Client: One phenylalanine, set in a strand among greasy neighbours, gives this site its character. It belongs to a SnoaL-like domain-containing protein from Alphaproteobacteria, and the binder is a nanobody. These are the two starting sequences, numbered straight along each chain rather than by an antibody scheme.
Target: MIARYNAQDADGYVELMTHDACEAGYRGAVLREGREGVRSGLQAMFAQFPQNHADILTSYELGETVVLLEKVSRAPDGEQFDVMSIYSFSGDKVSRVEFIR
Starting nanobody: QVQLQESGGGLVQPGGSLRLSCAASGTTLILNSVGWYRQAPGKERELVASIIRPRRTKYAESVEGRFTISRDNVKNTLYLQMNSLKPEDTAMYYCRDEDADSWGQGTQVTVSS

A model of the two together, with the target as the first chain:
């Protein structure tokens, strides 16, 4: 997933998600609804930040859940921020991503 | 760019053991389906073992009970522990990241009777 994100490959990224997947704030509102909502959101962000890059600082796994602490850079010398991403799986596809920022 | 670097191959007697390593960079193995494939001379490349994301393991019938796939998420490294090796296990072994559609260069395993 992160390799496709760092390649600005929105189509390839959402292929790893369920059709009804979503992205949301942790215990918060849905930000992007469905695979198509995620695709469109990534396409828009990659158009605005064509060098956007995520570095994985640490990771944890338990059951069907993976948690990443990431450092995101919008450009090599641009805005940087930390985000915790919580990936919930349904089989081998991601059904939900929740963010703490 | 994704890079996968295998190591740990070599010559071993039947019944012996080897541990293969695959060090990854430019990808994070924890979120990916990853695996070991092998190709013997004159044969097609075949799946040996895989971790289907996030953590389900799968083995070829010919190696089940003898081989163990594992992952070190801190080192971002995939392993294959090969026990009770047989001449039929002789092959070039390749690491693959399925999500990145990337292969390593391979490491040779030779089991000589």
């Amino acid at each position: 997933m992160i390799a496709r994100y760092n390649a600005q490959d929105a189509d390839g990224y959402v292929e790893l998600m369920t059709h009804d997947a979503c992205e949301a704030g942790y215990r918060g509102a849905v930000l992007r609804e469905g695979r198509e909502g995620v695709r469109s959101g990534l396409q828009a962000m990659f158009a605005q930040f064509p060098q956007n890059h995520a570095d994985i600082l640490t990771s944890y796994e338990l059951g069907e859940t993976v948690v990443l602490l990431e450092k995101v850079s919008r450009a090599p010398d641009g805005e940087q921020f930390d985000v915790m991403s919580i990936y919930s799986f349904s089989g081998d596809k991601v059904s939900r991503v929740e963010f703490i920022r | 760019q994704v890079q996968l670097q295998e190591s740990g191959g070599g010559l071993v007697q039947p019944g012996g053991s080897l541990r293969l390593s695959c060090a990854a960079s430019g990808t994070t193995l924890i979120l990916n389906s990853v695996g070991w494939y092998r190709q013997a001379p004159g044969k097609e490349r075949e799946l040996v073992a895989s971790i289907i994301r996030p953590r389900r393991t799968k083995y070829a019938e010919s190696v089940e009970g003898r081989f163990t796939i594992s992952r070190d998420n801190v080192k971002n490294t995939l392993y294959l522990q090969m026990n009770s090796l047989k001449p039929e296990d002789t092959a070039m072994y390749y690491c693959r990241d399925e999500d990145a559609d990337s292969w390593g260069q391979g490491t040779q395993v030779t089991v000589s009777s």
What does the nanobody do around that residue?

Consultant: The residue is the target's Phe89. In the starting model, three binder residues rest on it: Leu31 in CDR1, and Arg53 and Pro54 in CDR2. Around it lie Ile2, Leu16, Val66, Leu68 and Tyr87, with acidic Glu61 and Asp92 towards the edges. Arg53 also hydrogen-bonds to the backbone of Asp92, and the framework's Arg71 forms a salt bridge with Glu61. All of this is computed, not measured: the poses are predicted, and each verdict on binding comes from how a structure prediction model rates that variant's interface.

Client: Take the starting design as the parent sequence. What about Ile30 to Leu together with Leu31 to Phe?

Consultant: Ile30 sits against the target's Ser59, Glu61 and Val66, while Leu31 covers Ile2, Val66, Leu68, Tyr87 and Phe89. With both changes, the modelled interaction gets weaker, so the parent stays. The model finds no dependable pose, which leaves the new contacts unknown. The bulkier phenylalanine may crowd a pocket that leucine fills, but the pair can't be separated.

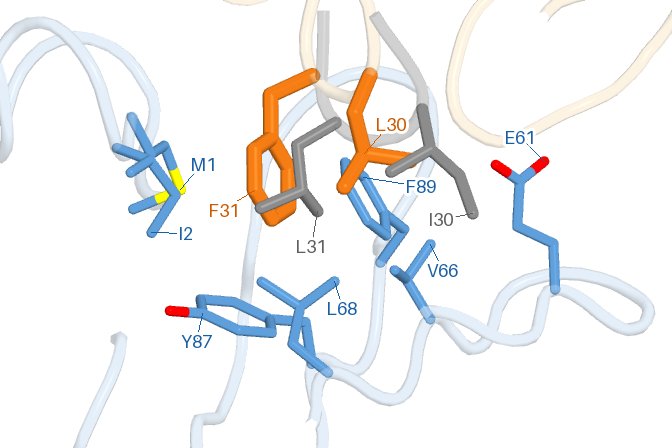
Ile30 to Leu and Leu31 to Phe near the target's Ile2, Glu61, Val66 and Phe89, with old side chains gray, new ones orange and target residues blue. Dashes in these pictures mark polar contacts in a single prediction; the text counts only contacts that most of the models share.

Client: And Ile30 to Leu with Pro54 to Phe?

Consultant: Ile30 has the contacts just described, and Pro54 in CDR2 lies on the target's Phe89. This variant is less likely to bind, by the model, than the parent sequence, which is kept. Its placement is too uncertain to read contacts from. Phenylalanine is much larger than proline and may not fit there, though the leucine could equally be at fault.

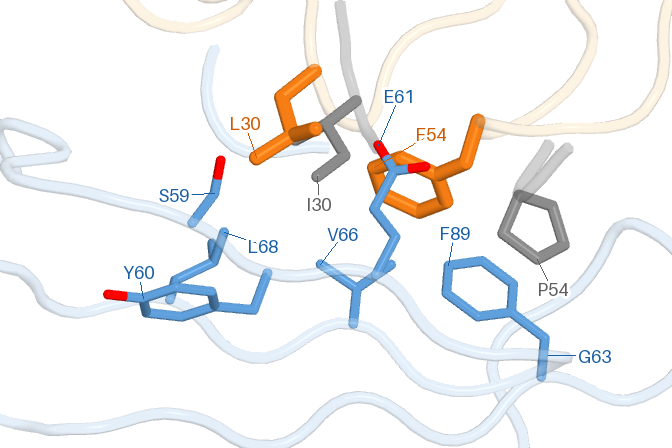
Ile30 to Leu and Pro54 to Phe near the target's Ser59, Glu61, Val66 and Phe89.

Client: Next, Thr28 to Leu with Arg53 to Asp.

Consultant: Thr28, in CDR1, touches the target's Ile56. Arg53 lies along Leu16, Phe89 and Asp92 and hydrogen-bonds to the backbone of Asp92. The two changes together are expected to hurt, and the parent is unchanged. No trustworthy pose emerges. Putting an acid at 53 beside the target's own Asp92 probably brings like charges together.

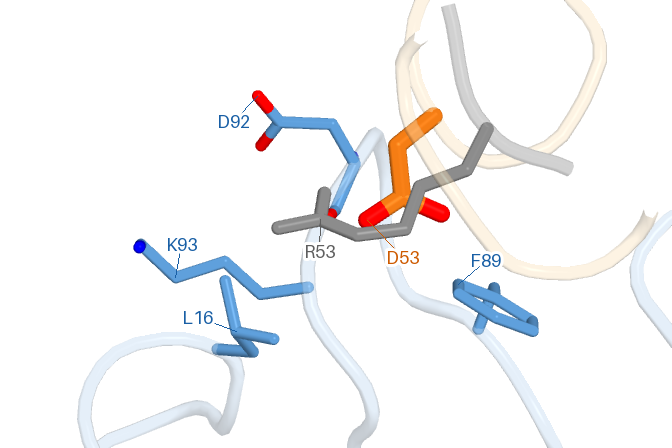
Arg53 to Asp near the target's Leu16, Phe89 and Asp92, with the variant laid onto the parent's pose.

Client: What if Gly26 becomes Ala while Ile30 becomes Leu?

Consultant: Gly26, at the start of CDR1, only grazes the target's Ala3; Ile30 is the residue resting on Ser59, Glu61 and Val66. The modelled interface deteriorates, so neither change is carried forward. The model doesn't commit to a pose. Leucine is as greasy as isoleucine but differently shaped, which may matter here, and the extra methyl at 26 can't be ruled out as a cause.

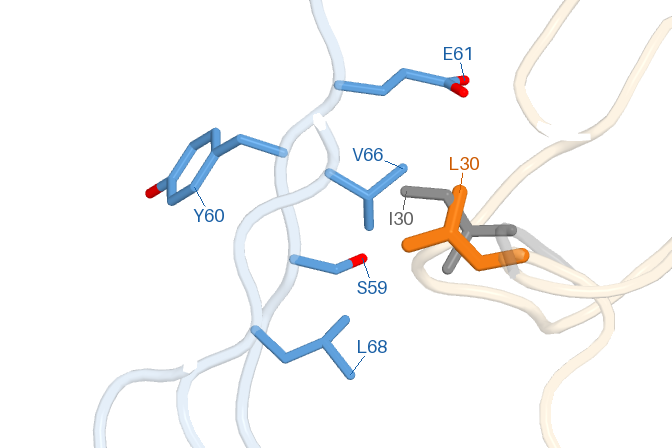
Ile30 to Leu near the target's Ser59, Tyr60, Glu61 and Val66.

Client: Then Leu31 to Met with Arg55 to Ser.

Consultant: Leu31 covers the greasy patch around Phe89, and Arg55 in CDR2 rests on the target's Gly63. Here the modelled interaction gets stronger, and both changes enter the parent sequence. Met31 keeps Ile2, Val66, Tyr87 and Phe89 and adds Met1, though it gives up Leu68, which Ile30 now touches. Ser55 meets Glu61, and its side chain hydrogen-bonds to the backbone of Gly63. A flexible greasy side chain and a small polar one plausibly suit these two spots, but the gain belongs to the pair.

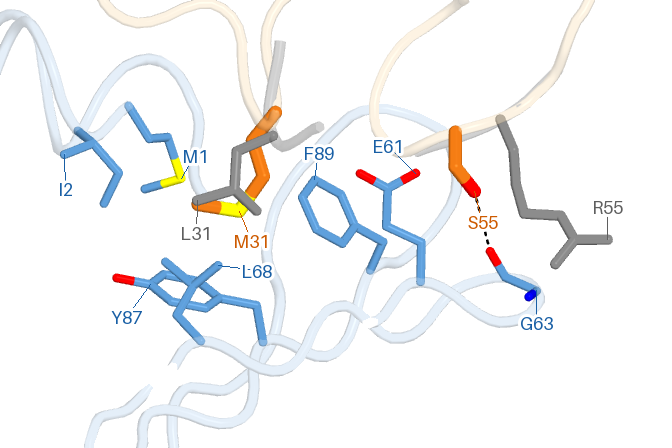
Leu31 to Met and Arg55 to Ser near the target's Met1, Ile2, Glu61, Gly63 and Phe89.

Client: From that new parent, Met31 to Tyr with Ser55 to Phe?

Consultant: Met31 sits among Met1, Ile2, Val66, Tyr87 and Phe89, and Ser55 has its contacts with Glu61 and Gly63. The variant is much less likely to bind, by the model, and the parent stands. Its pose is unreliable. Two large aromatic rings replace smaller side chains at once, so crowding is a fair guess, with no way to tell which ring matters more.

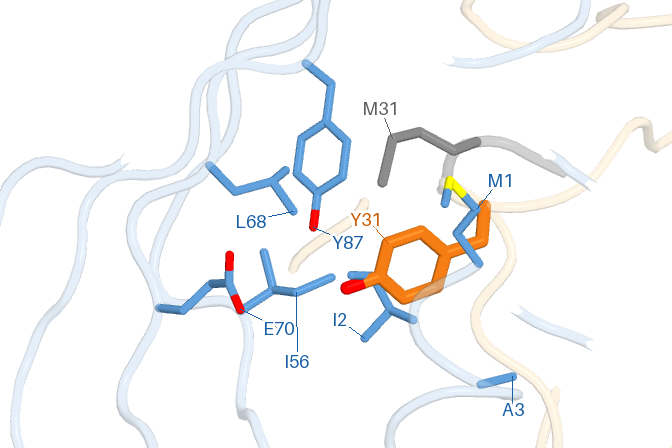
Met31 to Tyr near the target's Met1, Ile2, Leu68 and Tyr87, with the variant laid onto the parent's pose.

Client: What about Arg53 to Gln and Asp99 to Gly?

Consultant: In the current parent, Arg53 rests on Phe89, hydrogen-bonds to the backbone of Asp92 and forms a salt bridge with that residue. Asp99, in CDR3, just brushes the target's Arg4. Together the changes are expected to hurt badly, and neither is kept. No contacts can be read from the uncertain model. Glutamine is polar but uncharged, so losing the salt bridge is a likely part of the cost.

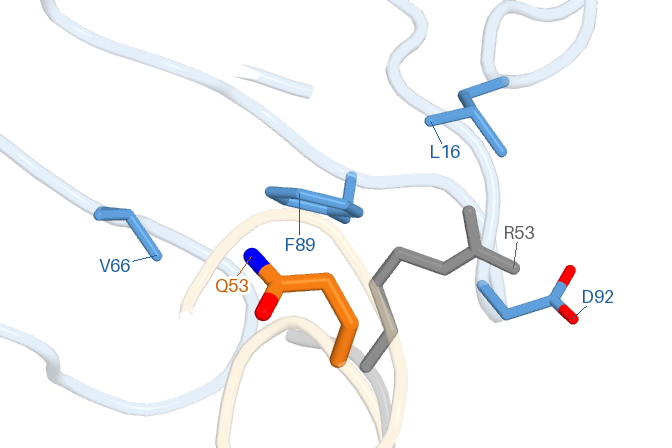
Arg53 to Gln near the target's Leu16, Phe89 and Asp92, with the variant laid onto the parent's pose.

Client: Thr27 to Tyr with Ser55 to Phe?

Consultant: Thr27, in CDR1, has only slight contact with the target's Ala3, whereas Ser55 is bonded to Gly63 and touches Glu61. The modelled interface deteriorates, and the parent sequence remains. Where the new side chains settle is unclear. Phenylalanine can't make serine's side-chain hydrogen bond, which may contribute, but the tyrosine is just as much a suspect.

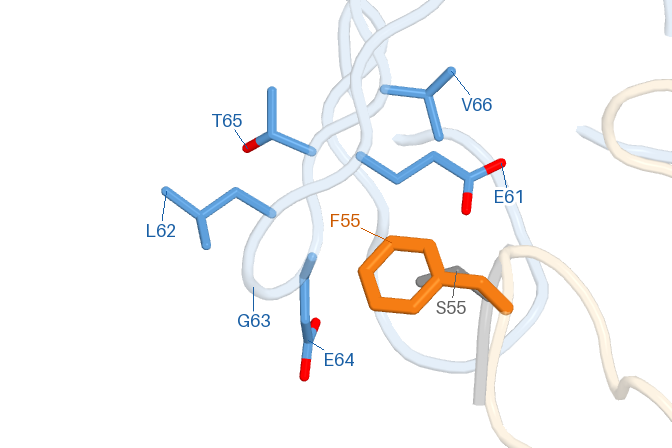
Ser55 to Phe near the target's Glu61, Gly63, Glu64 and Val66.

Client: Now Met31 to Tyr again, this time with Asp99 to Asn.

Consultant: Met31 is in the greasy patch, and Asp99 is at the margin near Arg4. The modelled interaction gets much weaker, so the parent is retained. Again there is no pose to rely on. Tyrosine brings a rigid ring and a polar hydroxyl to a mostly greasy pocket, a plausible problem, although the asparagine changes too.

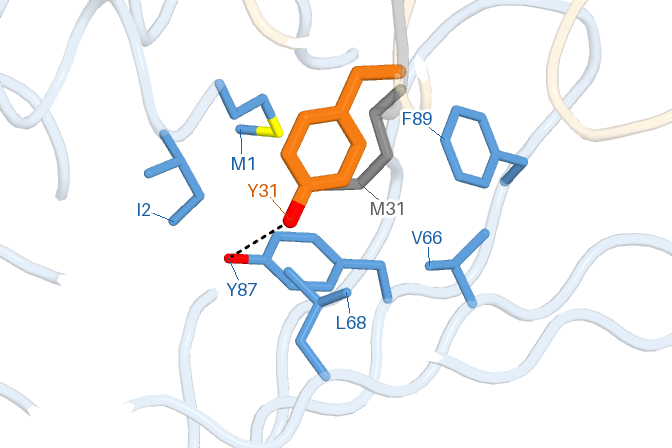
Met31 to Tyr near the target's Met1, Ile2, Leu68, Tyr87 and Phe89.

Client: And Thr27 to Glu with Ile30 to Trp?

Consultant: Thr27 hardly meets the target, at Ala3, while Ile30 in this parent lies against Ile56, Val66 and Leu68. By the model, this variant is far less likely to bind, and the parent holds. The prediction gives no firm placement. Tryptophan is far larger than isoleucine and may not fit, but the glutamate's share remains open.

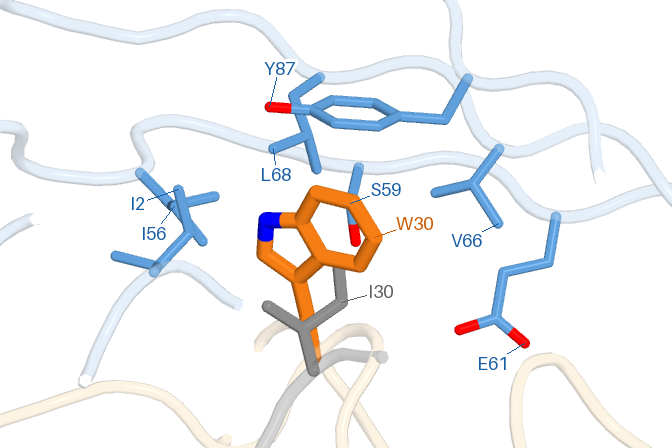
Ile30 to Trp near the target's Ile56, Ser59, Val66 and Leu68.

Client: Thr27 to Val together with Arg53 to His?

Consultant: Thr27 contributes little, and Arg53 holds both Phe89 and Asp92. The changes are expected to hurt a great deal, and the parent sequence is unaltered. The contacts they make can't be stated with confidence. Histidine is shorter than arginine and often uncharged, so its hold on Asp92 is probably poorer.

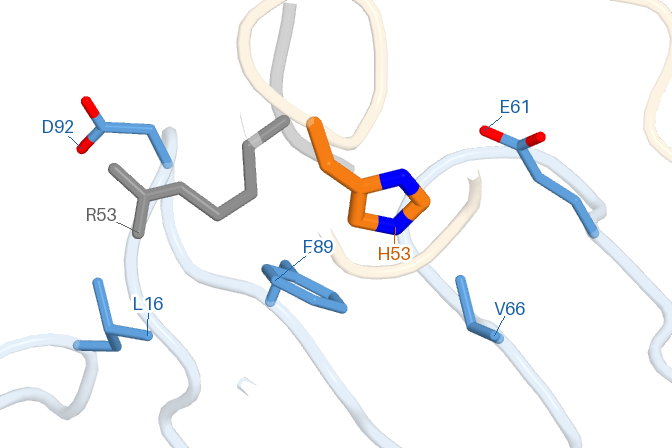
Arg53 to His near the target's Leu16, Phe89 and Asp92.

Client: Arg53 to Leu with Arg56 to Ser?

Consultant: Arg53 has the same contacts as before, and Arg56, also in CDR2, has no steady contact with the target. The modelled binding is about level with the parent's, so the parent stays in place. Leu53 still rests on Phe89 and gains Leu16, but loses the polar links to Asp92; Ser56 touches nothing steadily. Greasy contact may roughly offset the lost charge, with small shifts in CDR1 alongside.

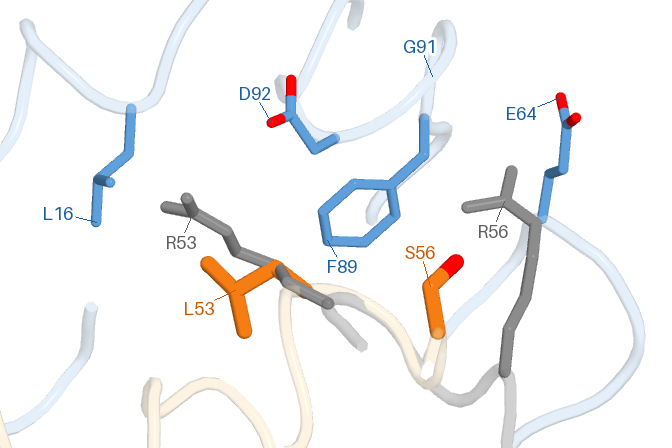
Arg53 to Leu and Arg56 to Ser near the target's Leu16, Phe89 and Asp92.

Client: Pro54 to Glu with Asp99 to Gly?

Consultant: Pro54 now touches the target's Glu64 as well as Phe89, and Asp99 stays marginal. The modelled interaction gets weaker, and both changes are dropped. The pose is not dependable. A negative charge at 54 would sit near the target's Glu64, so repulsion is a reasonable inference, with the glycine's effect unresolved.

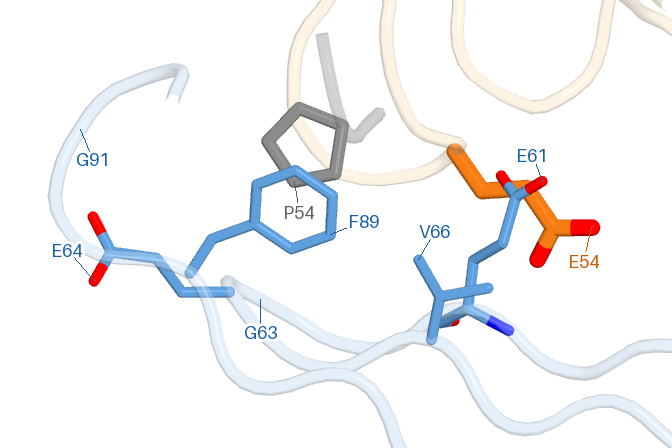
Pro54 to Glu near the target's Glu61, Glu64 and Phe89, with the variant laid onto the parent's pose.

Client: Met31 to Leu with Pro54 to Leu?

Consultant: This returns position 31 to its starting residue and removes the proline resting on Glu64 and Phe89. The variant is less likely to bind, by the model, and the parent carries on. No settled contacts explain why. Leucine is greasy too, so losing proline's compact, rigid shape may matter, as may losing methionine.

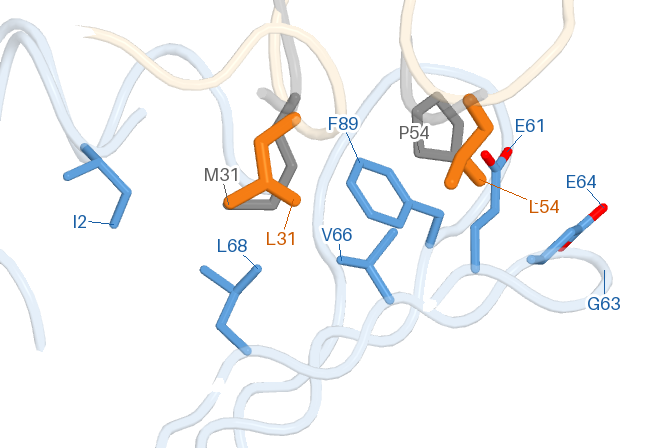
Met31 to Leu and Pro54 to Leu near the target's Ile2, Glu64, Leu68 and Phe89.

Client: Thr27 to Asp with Asp99 to Ile?

Consultant: Both old residues are peripheral, Thr27 grazing Ala3 and Asp99 grazing Arg4. With the pair in place, the modelled interface improves greatly, and both become part of the parent sequence. The side chain of Asp27 hydrogen-bonds to the backbone of Met1, Ile2 and Ala3. Ile99 rests on Leu16, and its backbone hydrogen-bonds to Arg4. A short acid facing polar backbone and a greasy residue meeting a leucine both make chemical sense, but their shares are not separated.

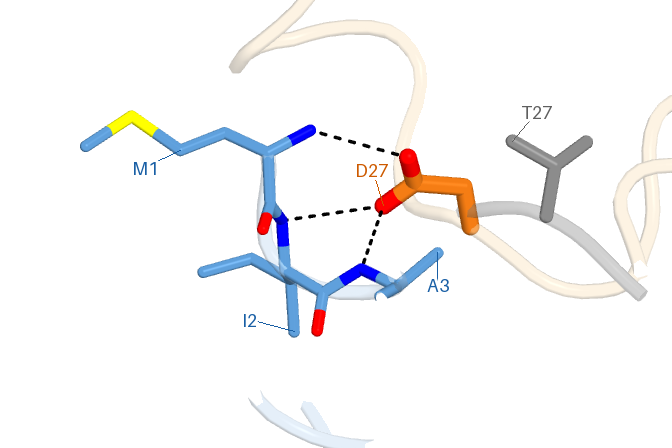
Thr27 to Asp near the target's Met1, Ile2 and Ala3.

Client: From this parent, Ile30 to Thr with Arg53 to Ile?

Consultant: Ile30 now lies on Ser59, Tyr60, Glu61 and Val66. Arg53 rests on Leu16, Phe89 and Asp92, and its side chain bonds to the backbone of Leu16 and Asp92. The modelled interaction becomes far weaker, so the parent is kept. The new arrangement is unresolved. Threonine offers less greasy surface and isoleucine can't form arginine's polar bonds; either loss could count.

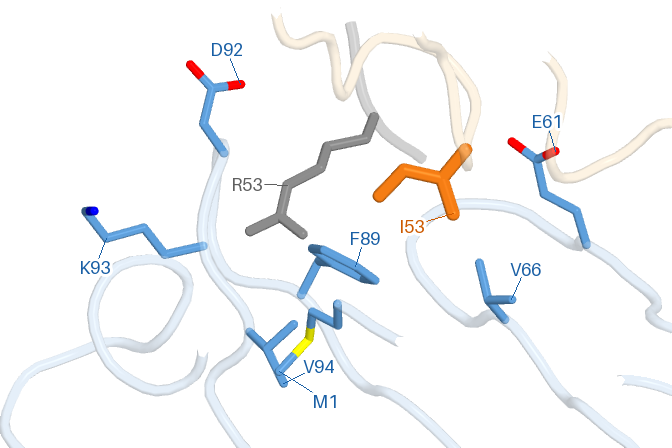
Arg53 to Ile near the target's Glu61, Phe89, Asp92 and Lys93.

Client: Asp27 to Arg with Arg53 to Ser?

Consultant: Asp27 holds the backbone at Met1, Ile2 and Ala3, and Arg53 holds Leu16, Phe89 and Asp92. Changing both is expected to hurt severely, and the parent remains. The model offers no reliable pose. One change reverses a charge and the other cuts a long side chain short, so both sets of contacts are probably lost.

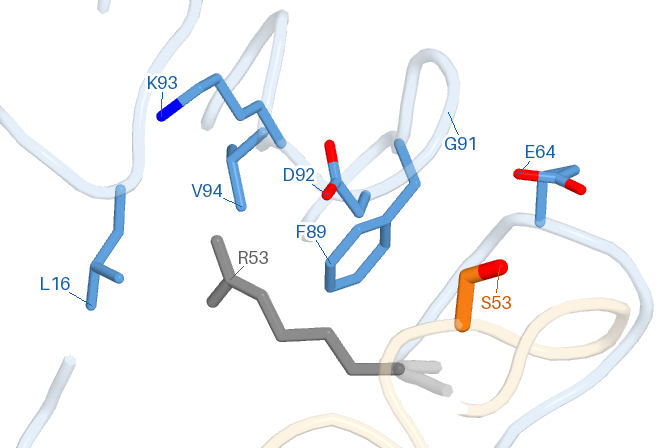
Arg53 to Ser near the target's Leu16, Phe89, Asp92 and Lys93.

Client: Thr28 to Glu with Arg53 to Lys?

Consultant: Thr28 touches the target's Ile2 and Ile56, and Arg53 is as before. By the model, this variant is far less likely to bind, and the parent sequence stands. Its contacts stay undetermined. Lysine keeps the positive charge, so charge alone may not be enough at 53, though a charged glutamate beside two isoleucines is an equally plausible cause.

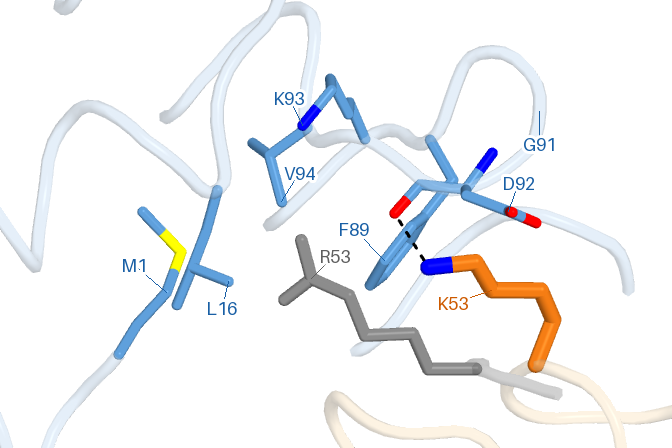
Arg53 to Lys near the target's Leu16, Phe89, Asp92 and Lys93.

Client: Which design does that leave, and how does it differ from the start?

Consultant: The best is the parent carrying Thr27 to Asp, Leu31 to Met, Arg55 to Ser and Asp99 to Ile. Its modelled interface is confident, and its predicted binding is far stronger than the starting design's.
Final nanobody: QVQLQESGGGLVQPGGSLRLSCAASGDTLIMNSVGWYRQAPGKERELVASIIRPSRTKYAESVEGRFTISRDNVKNTLYLQMNSLKPEDTAMYYCRDEIADSWGQGTQVTVSS

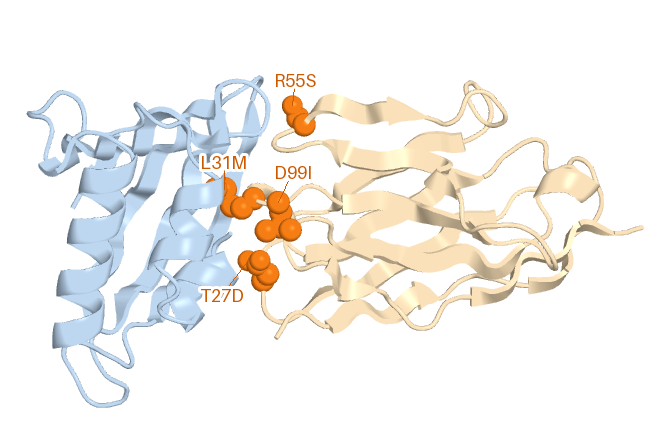
The whole final complex, with the target pale blue, the binder pale orange and the side chains that differ from the start as orange spheres.

Client: So what does this target want from a binder?

Consultant: The predictions favor a greasy centre with polar anchors around it. At 31, a flexible, unbranched methionine suits the patch around Phe89; the aromatic replacements all come out worse, though always with a partner change. Ile30 is best left alone, since leucine, tryptophan and threonine all sit in weaker variants.

At 53, favor arginine, which combines contact with Phe89 and bonds near Asp92. Leucine is the one replacement that roughly holds level; the others, lysine and isoleucine included, accompany losses. Keep the compact Pro54, and a small polar serine at 55 rather than phenylalanine. At 27, a short acid suits the backbone of Met1 to Ala3, while glutamate, tested only beside Trp30, does not show the same benefit. At 99, a greasy isoleucine suits Leu16. Arg71 and Asn73 in the framework, both bonded to Glu61 in the final model, are worth preserving.

Avoid bulky rings in the CDR1 and CDR2 contacts, and acids near Asp92 or Glu64. Because every variant joins two changes, these remain leanings about positions, not proof for any single residue.